The target is a universal stress protein family protein from Intrasporangiaceae: MTLYEAAAGPAQARSPLAGDVVAGLVHNGSAEAVARAAVREAVRRGCRVRFIQVLPPGLSEEDRADADRGTFRAALRALRGQSRVPCSFEVLEGEAGRILCERSRQAGILVIGRDLPDAVDHVAGYCQVHADCDVLTVAHLE

The starting binder is a nanobody (VHH): DVQLQESGGGLVQAGGSLRLSCAASGSISGIVIMGWWRQAPGKEREFVARILVGGSKYLADSVKGRFTISIDSAENTLALQMNRLKPEDTAVYYCFALGFDDYWGQGTQVTVSS

Co-folded model of the target and the binder:
Amino acid sequence: MTLYEAAAGPAQARSPLAGDVVAGLVHNGSAEAVARAAVREAVRRGCRVRFIQVLPPGLSEEDRADADRGTFRAALRALRGQSRVPCSFEVLEGEAGRILCERSRQAGILVIGRDLPDAVDHVAGYCQVHADCDVLTVAHLE
Amino acid sequence: DVQLQESGGGLVQAGGSLRLSCAASGSISGIVIMGWWRQAPGKEREFVARILVGGSKYLADSVKGRFTISIDSAENTLALQMNRLKPEDTAVYYCFALGFDDYWGQGTQVTVSS
Repeated sequence: MTLYEAAAGPAQARSPLAGDVVAGLVHNGSAEAVARAAVREAVRRGCRVRFIQVLPPGLSEEDRADADRGTFRAALRALRGQSRVPCSFEVLEGEAGRILCERSRQAGILVIGRDLPDAVDHVAGYCQVHADCDVLTVAHLE
Repeated sequence: DVQLQESGGGLVQAGGSLRLSCAASGSISGIVIMGWWRQAPGKEREFVARILVGGSKYLADSVKGRFTISIDSAENTLALQMNRLKPEDTAVYYCFALGFDDYWGQGTQVTVSS
């Protein structure tokens, strides 16, 4: 749509050597905290934020719709008052750690939520070891 | 505020095609998802297809391969191309958009006869 291309189009960042901020939005309740931190980083760096939702496989069609709704609403709230921050939105399905590391290969920084103490998949732990860029982890605090 | 207006519904024989359109107007700069839901008589509204800002598409299994969703950015219009229609596709089709709030159109009737 023309409307969400106004600020979030595929326009180049300031420098070809400056990487984007990648916001890793996993299906675990951290999306608002991650989106806010990613927008703050993009403002500081003068660069684009790439919002990437990674969904586990096997969600029902309605659960996918609900996840999309919640995640992208969180991103929109984080962008409130920051309409000049360029951004993009992606949804992928699969193993979040692997996907986020692949999609942040040329990023300036990957922002993700901290692993909860009882987490099974340890997405932040995986990315801290395997990502080729800096990784910022954020608390799930309200 | 966002206004959504559907068009393109009608009566068609099984095996036929229809193209639905949804024009978006108002405060549309904040919309990140557009899509289609449908409701058959006596049933709950069900998901059909959606497209994200950036172009990513997801379609319900029951319509995958038969329906195509697209956006005409120049016209701010969402489209649903419906091919190989079946009587089971008979429903009111609603345009949906997500921004800060949920936005719905008034619906357009699609009737597929045997």

The site spans the target's N-terminal loop (M1 to E5), a helical stretch (E61 to L76) and strand residues including F89 to V91. It mixes hydrophobic side chains, such as L3, Y4, F72 and F89, with charged ones, such as D68, R69 and R73. Residues are numbered sequentially along each chain, without an antibody scheme. Every structure here, and every gain, loss or tie, is a computational estimate rather than a measurement.

Each mutant carries several swaps in the binder and is compared with the parent sequence, meaning the best design so far.

Modeling suggests that, upon S29->L and V32->F in CDR1, the binder loses much of its affinity. No reliable pose emerges. In the parent sequence, S29 only grazes target L3 and Y4, while V32 nestles against target L76 and F89. An aromatic ring may be too large for that space, though either swap could be responsible.

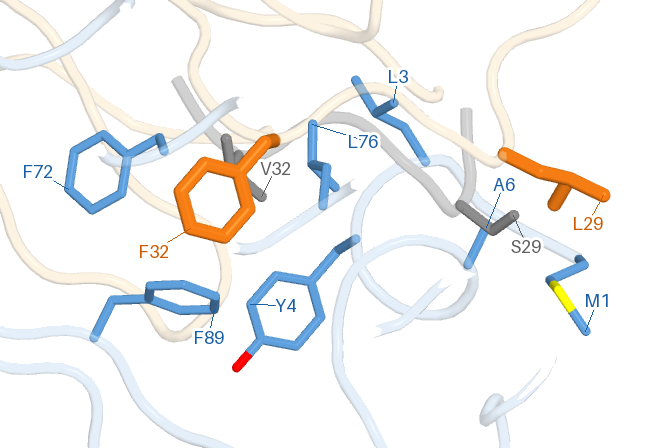
V32->F and S29->L near target L3, Y4, L76 and F89, with old side chains gray, new ones orange and target residues blue. Here and below, any dashes link polar atoms that lie close in one sampled model; the discussion ignores those that don't recur across predictions.

With V53->Q in CDR2 and D101->E in CDR3, binding is predicted to improve. Q53 lies against target Y4 and F89 as the valine did, and residue 101 still only brushes target R73. Framework F47 gains contact with target A65, while binder I71 leaves target M1. These contacts do not clearly explain the gain. The mutant becomes the parent sequence.

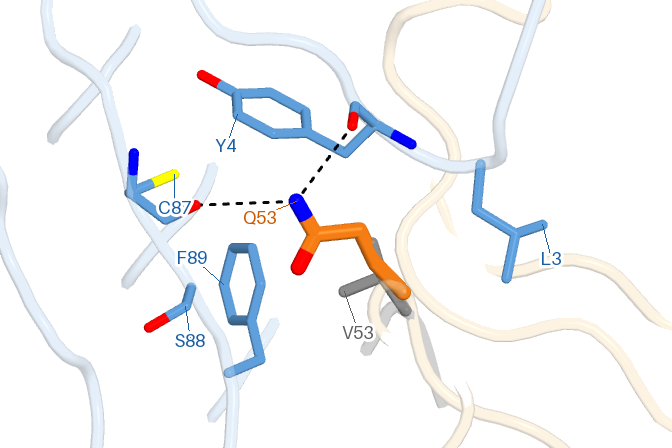
V53->Q beside target Y4 and F89.

With I33->F in CDR1 and Q53->R, the modelled association deteriorates sharply. R53 keeps the glutamine's partners, reaches target C87 and forms a backbone hydrogen bond with target F89. However, I33 rested on target D68 and F72, and F33 retains only D68. Binder Y58 and D61 also lose their hold on the target helix. The F72 contact may matter more than the additions along the strand.

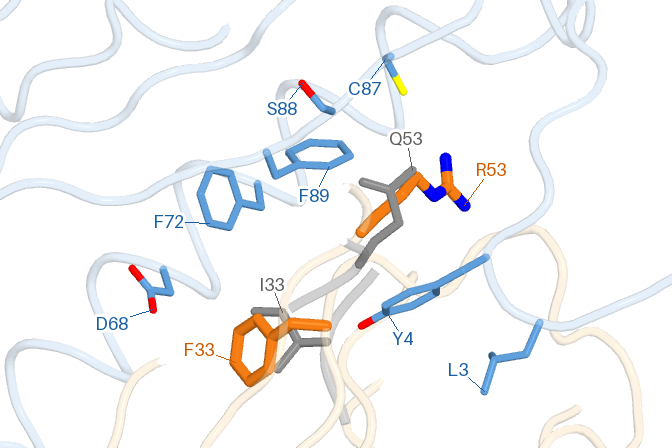
Q53->R and I33->F with target Y4, D68, F72, C87 and F89.

When R50->L and Y58->D are introduced in CDR2, the predicted complex is far weaker. The mutant has no dependable pose. In the parent sequence, R50 forms a salt bridge with target D68, and Y58 leans on target R64. Leucine cannot make that bridge, and aspartate brings negative charge toward target E61 and D68, so both swaps plausibly hurt.

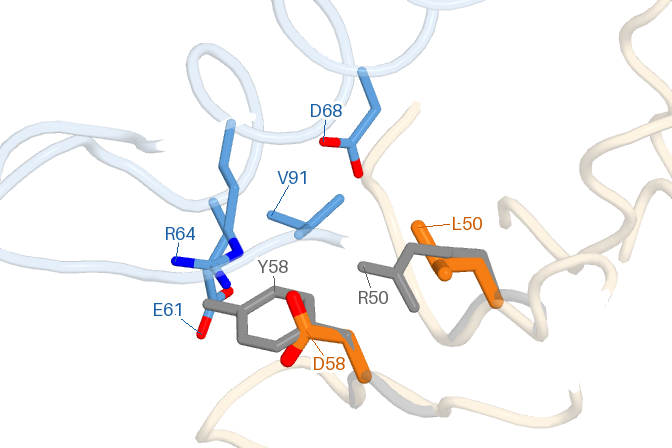
Y58->D and R50->L, laid onto the parent's pose, near target E61, R64 and D68.

The binder carrying L52->Q in CDR2 and F96->L in CDR3 underperforms the parent sequence in predicted binding. Q52 keeps the leucine's contact with target F72 and adds D68, while L96 stays on target R69. CDR1 rearranges, gaining some contacts but losing others with target L3 and F89. A polar amide may be a poor neighbor for the F72 ring, although its effect is not isolated.

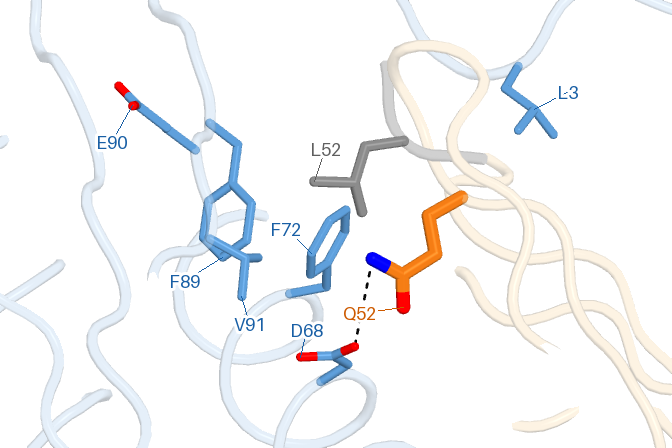
L52->Q among target D68, F72 and F89.

Upon Y58->F and the CDR3 swap L98->I, modeling suggests that the binder loses affinity. F58 lacks the hydroxyl but still meets target R64. L98 touched both target R69 and F72, whereas I98 keeps only R69. Isoleucine branches closer to the backbone than leucine, and that shape may leave F72 less well covered.

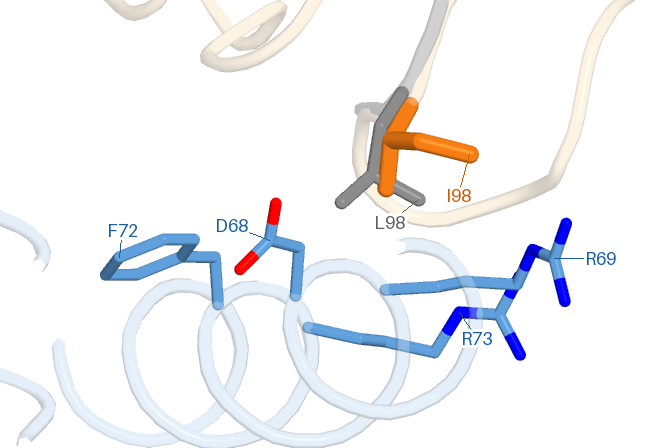
L98->I beside target R69 and F72.

With I31->V in CDR1 and L52->I, computed binding improves. V31 stays against target L3 and adds a backbone-to-backbone hydrogen bond with target Y4. I52 extends the leucine's contact with target F72 to F89 and E90, and binder Q53 now hydrogen-bonds to the F89 backbone. These small changes in hydrophobic shape seem to seat the binder better on both loop and strand. Both swaps are carried forward.

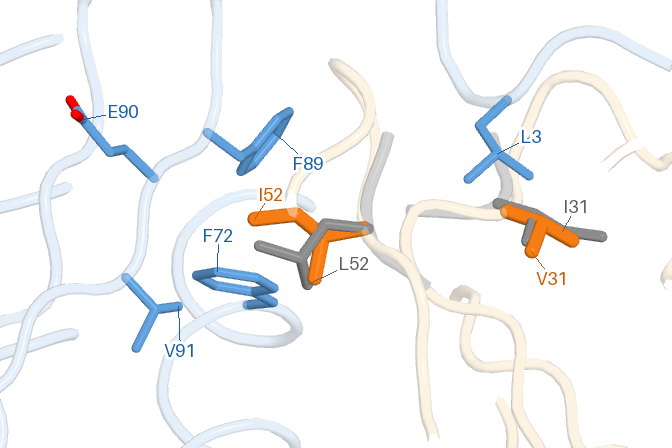
L52->I and I31->V with target L3, F72, F89 and E90.

With the reversions Q53->V and E101->D, the modelled association deteriorates greatly. V53 still meets target Y4 and F89 but gives up the glutamine's L3 contact and its hydrogen bond to the F89 backbone. Binder V31 also loses its backbone bond to target Y4. Residue 101 is peripheral either way, so position 53 is the likelier cause, perhaps through its effect on the neighboring CDR1.

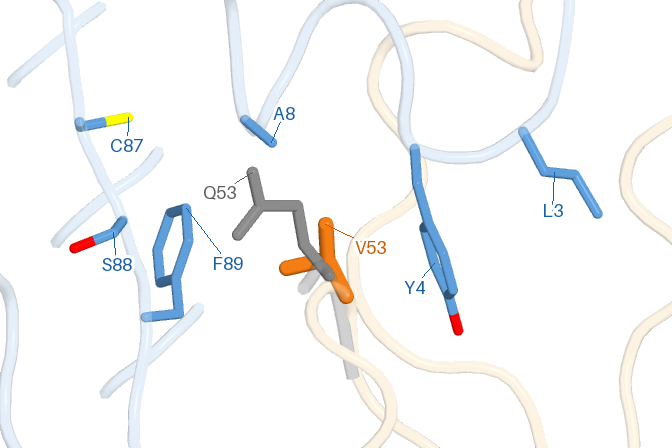
Q53->V near target L3, Y4 and F89.

When S29->L, I51->G, I52->V and Y58->W are introduced, the complex is predicted to be much weaker. Positions 29 and 51, already marginal, make no lasting contact. The shorter V52 keeps target F89 but loses F72 and E90. W58 stays on target R64 and trades E61 for V91 and E93. The backbone bond between binder V31 and target Y4 disappears. Glycine may also loosen CDR2, but the blame cannot be divided.

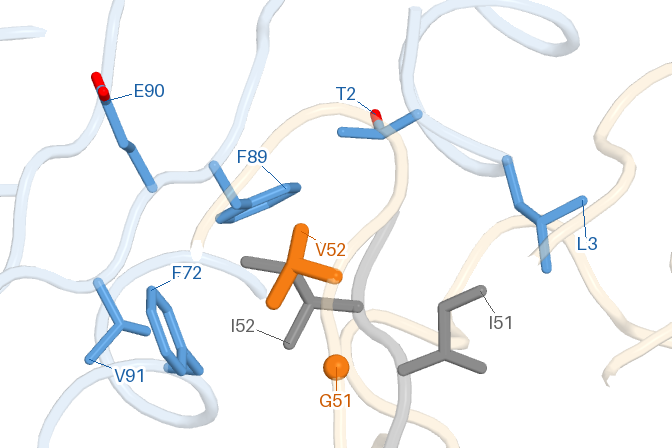
I52->V and I51->G with target L3, F72, F89 and E90.

The binder carrying I33->K and D102->P falls far short of the parent sequence in predicted binding, and no pose is trustworthy. Lysine puts a charge where I33 lay against target D68 and F72, and might pair with D68 only at the cost of hydrophobic packing. Proline in CDR3 removes the salt bridges from D102 to target R69 and R73. Either could be enough.

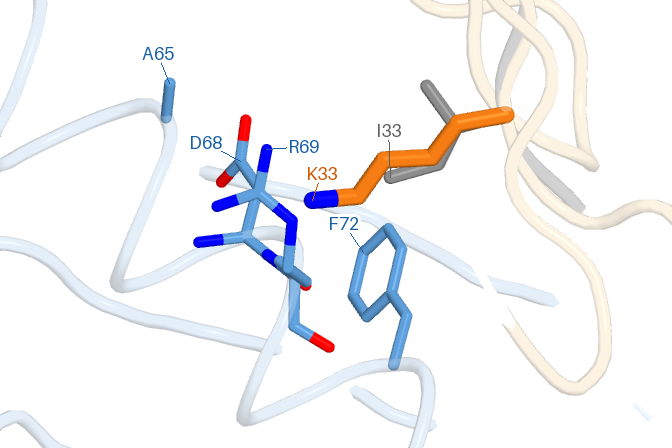
I33->K, laid onto the parent's pose, near target D68, R69 and F72.

Upon V31->P, Q53->L, Y58->H and L98->H, modeling suggests a large loss of affinity. The pose shifts. P31, which has no backbone NH, loses the hydrogen bond to target Y4 and moves from L3 to Y4, F72 and L76. L53 leaves target F89, and binder V32 leaves target L76 and F89. H98 remains on target R69. H58 gains hydrogen bonds to target E61 and R64, but these apparently cannot offset the disturbed hydrophobic center.

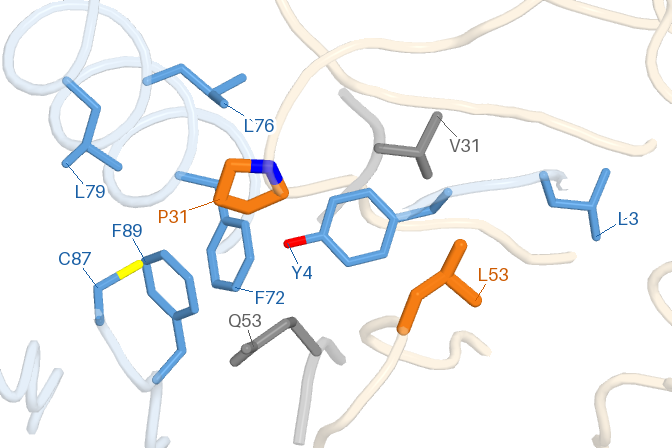
Q53->L and V31->P with target L3, Y4, F72, L76 and F89.

With S56->Q and Y58->R in CDR2, predicted binding improves. S56 had no regular partner, whereas the longer Q56 rests on target V91 and hydrogen-bonds to its backbone. R58 keeps the tyrosine's contact with target R64 and turns the E61 contact into a salt bridge. The nearby acidic residues probably compensate for placing two arginines together. This mutant is the new parent sequence.

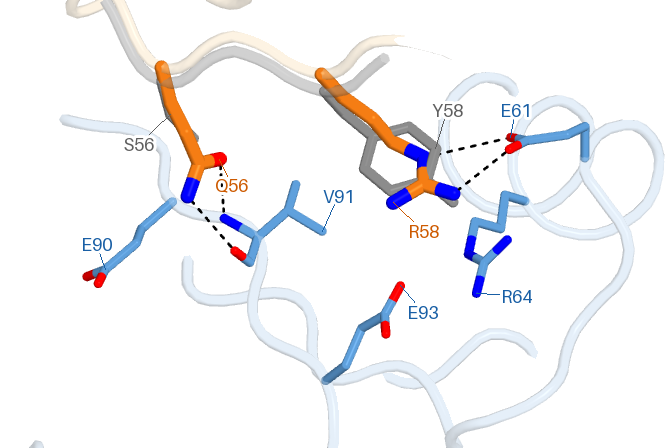
Y58->R and S56->Q with target E61, R64 and V91.

With M34->I, Q53->A, F100->Q and E101->D, the modelled association improves. I34 keeps the methionine's contacts with target M1 and L3. A53 retains only target F89, so the glutamine's hydrogen bond is evidently dispensable here. Q100 gives up the phenylalanine's contacts with target R73, L76 and R80, and D101 drifts from R73.

Elsewhere, binder S29 gains a backbone hydrogen bond with target Y4, and binder F47 gains one with target E62, while binder R58 lets go of target E61. The smaller residue 53 may let CDR1 settle against the target's N-terminal loop, but the contacts explain the gain only partly. All four swaps are kept.

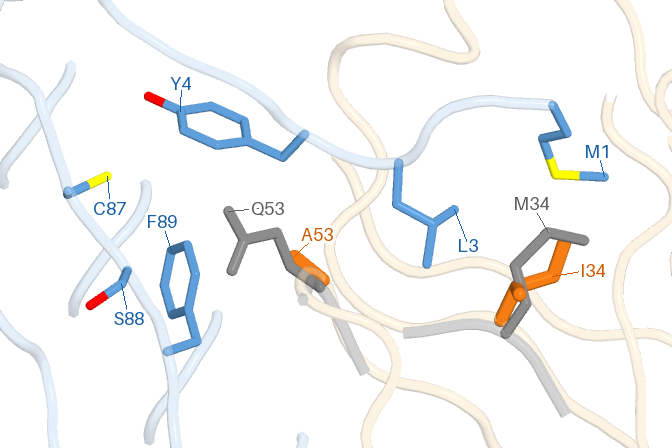
Q53->A and M34->I with target M1, L3, Y4 and F89.

When I28->L in CDR1 and G99->A in CDR3 are introduced, the predicted complex is about as tight as before. L28 meets target M1 as the isoleucine did, and A99, like the glycine, only skims target L76. Binder Q100 gains a hydrogen bond to target R80, while binder A24 leaves target M1. These edge positions seem to tolerate modest changes. The parent sequence stays.

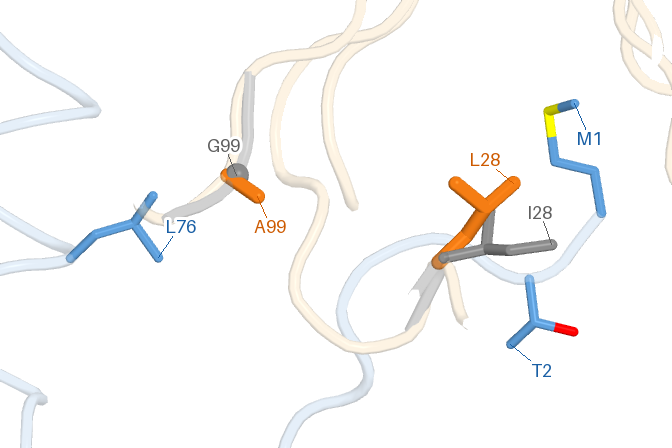
I28->L and G99->A near target M1 and L76.

The binder carrying V32->T and L98->F does far worse than the parent sequence in computed binding, with no convincing pose. V32 sat among target Y4, F72, L76 and F89, and threonine, though similar in shape, would bury a hydroxyl there. L98 fitted against target R69, F72 and R73, where a rigid ring may not. The two effects cannot be separated.

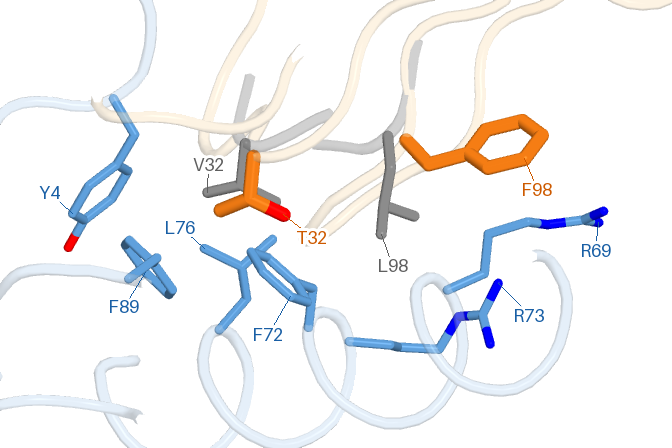
V32->T and L98->F, laid onto the parent's pose, among target Y4, R69, F72, R73, L76 and F89.

Upon S29->V, G30->A, I33->T and L98->F, modeling suggests a steep fall in affinity. The pose shifts, and binder residues 29 and 31 both lose their backbone bonds to target Y4. A30 remains as marginal as the glycine. T33 gives up the isoleucine's contacts with target D68, R69 and F72, and F98 keeps only R69. Binder R58 regains its salt bridge with target E61, which seems poor compensation for losses around Y4 and F72.

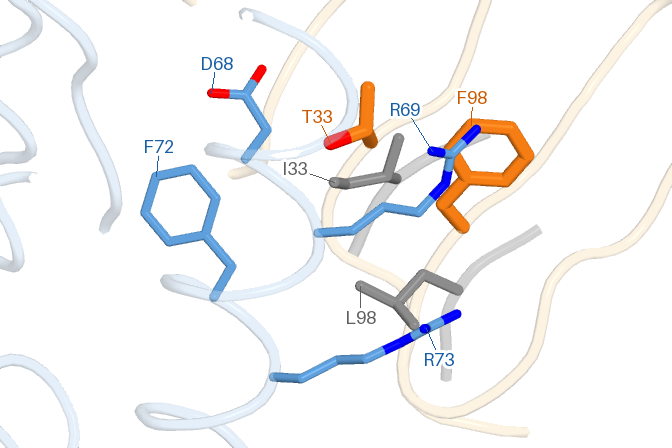
L98->F and I33->T with target D68, R69, F72 and R73.

The best design carries I31->V, M34->I, L52->I, V53->A, S56->Q, Y58->R and F100->Q, and is predicted to bind far better than the start, with a confidently modelled interface: DVQLQESGGGLVQAGGSLRLSCAASGSISGVVIIGWWRQAPGKEREFVARIIAGGQKRLADSVKGRFTISIDSAENTLALQMNRLKPEDTAVYYCFALGQDDYWGQGTQVTVSS

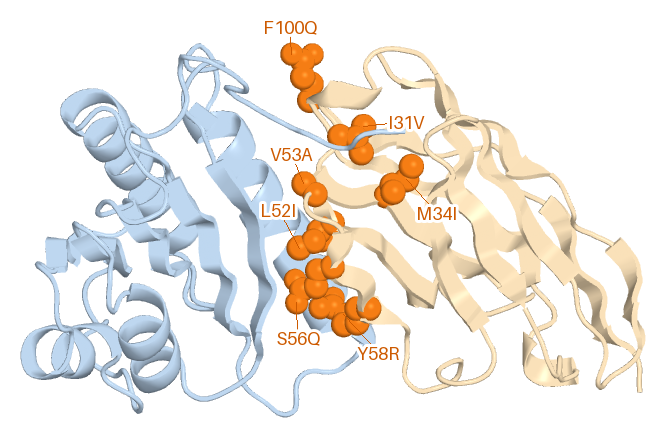
The final complex, with the target pale blue, the binder pale orange and side chains that differ from the start as orange spheres.

For this target, the predictions favor medium-sized aliphatic side chains around target F72 and F89: binder V32, I33, I52 and L98. Every mutant that puts an aromatic or polar residue at one of these positions fares worse, though always alongside other swaps. Shape seems to matter too, with isoleucine preferred at 52 and leucine at 98.

Along the target's N-terminal loop, they favor backbone hydrogen bonds from binder S29 and V31 to target Y4, with binder I28, I34 and nearby framework residues covering target M1 and L3. Alanine or glutamine appears suitable at binder position 53, and glutamine at 56 reaches the backbone of target V91.

On the helix, they favor complementary charges: binder R50 and R58 both pair with target D68 in the final model, and binder D102 pairs with target R73. The changes to avoid are removing those charges, placing an acid at 58, enlarging 29 or putting proline at 31. Extra polar contacts at the rim do not appear to make up for a disturbed hydrophobic center.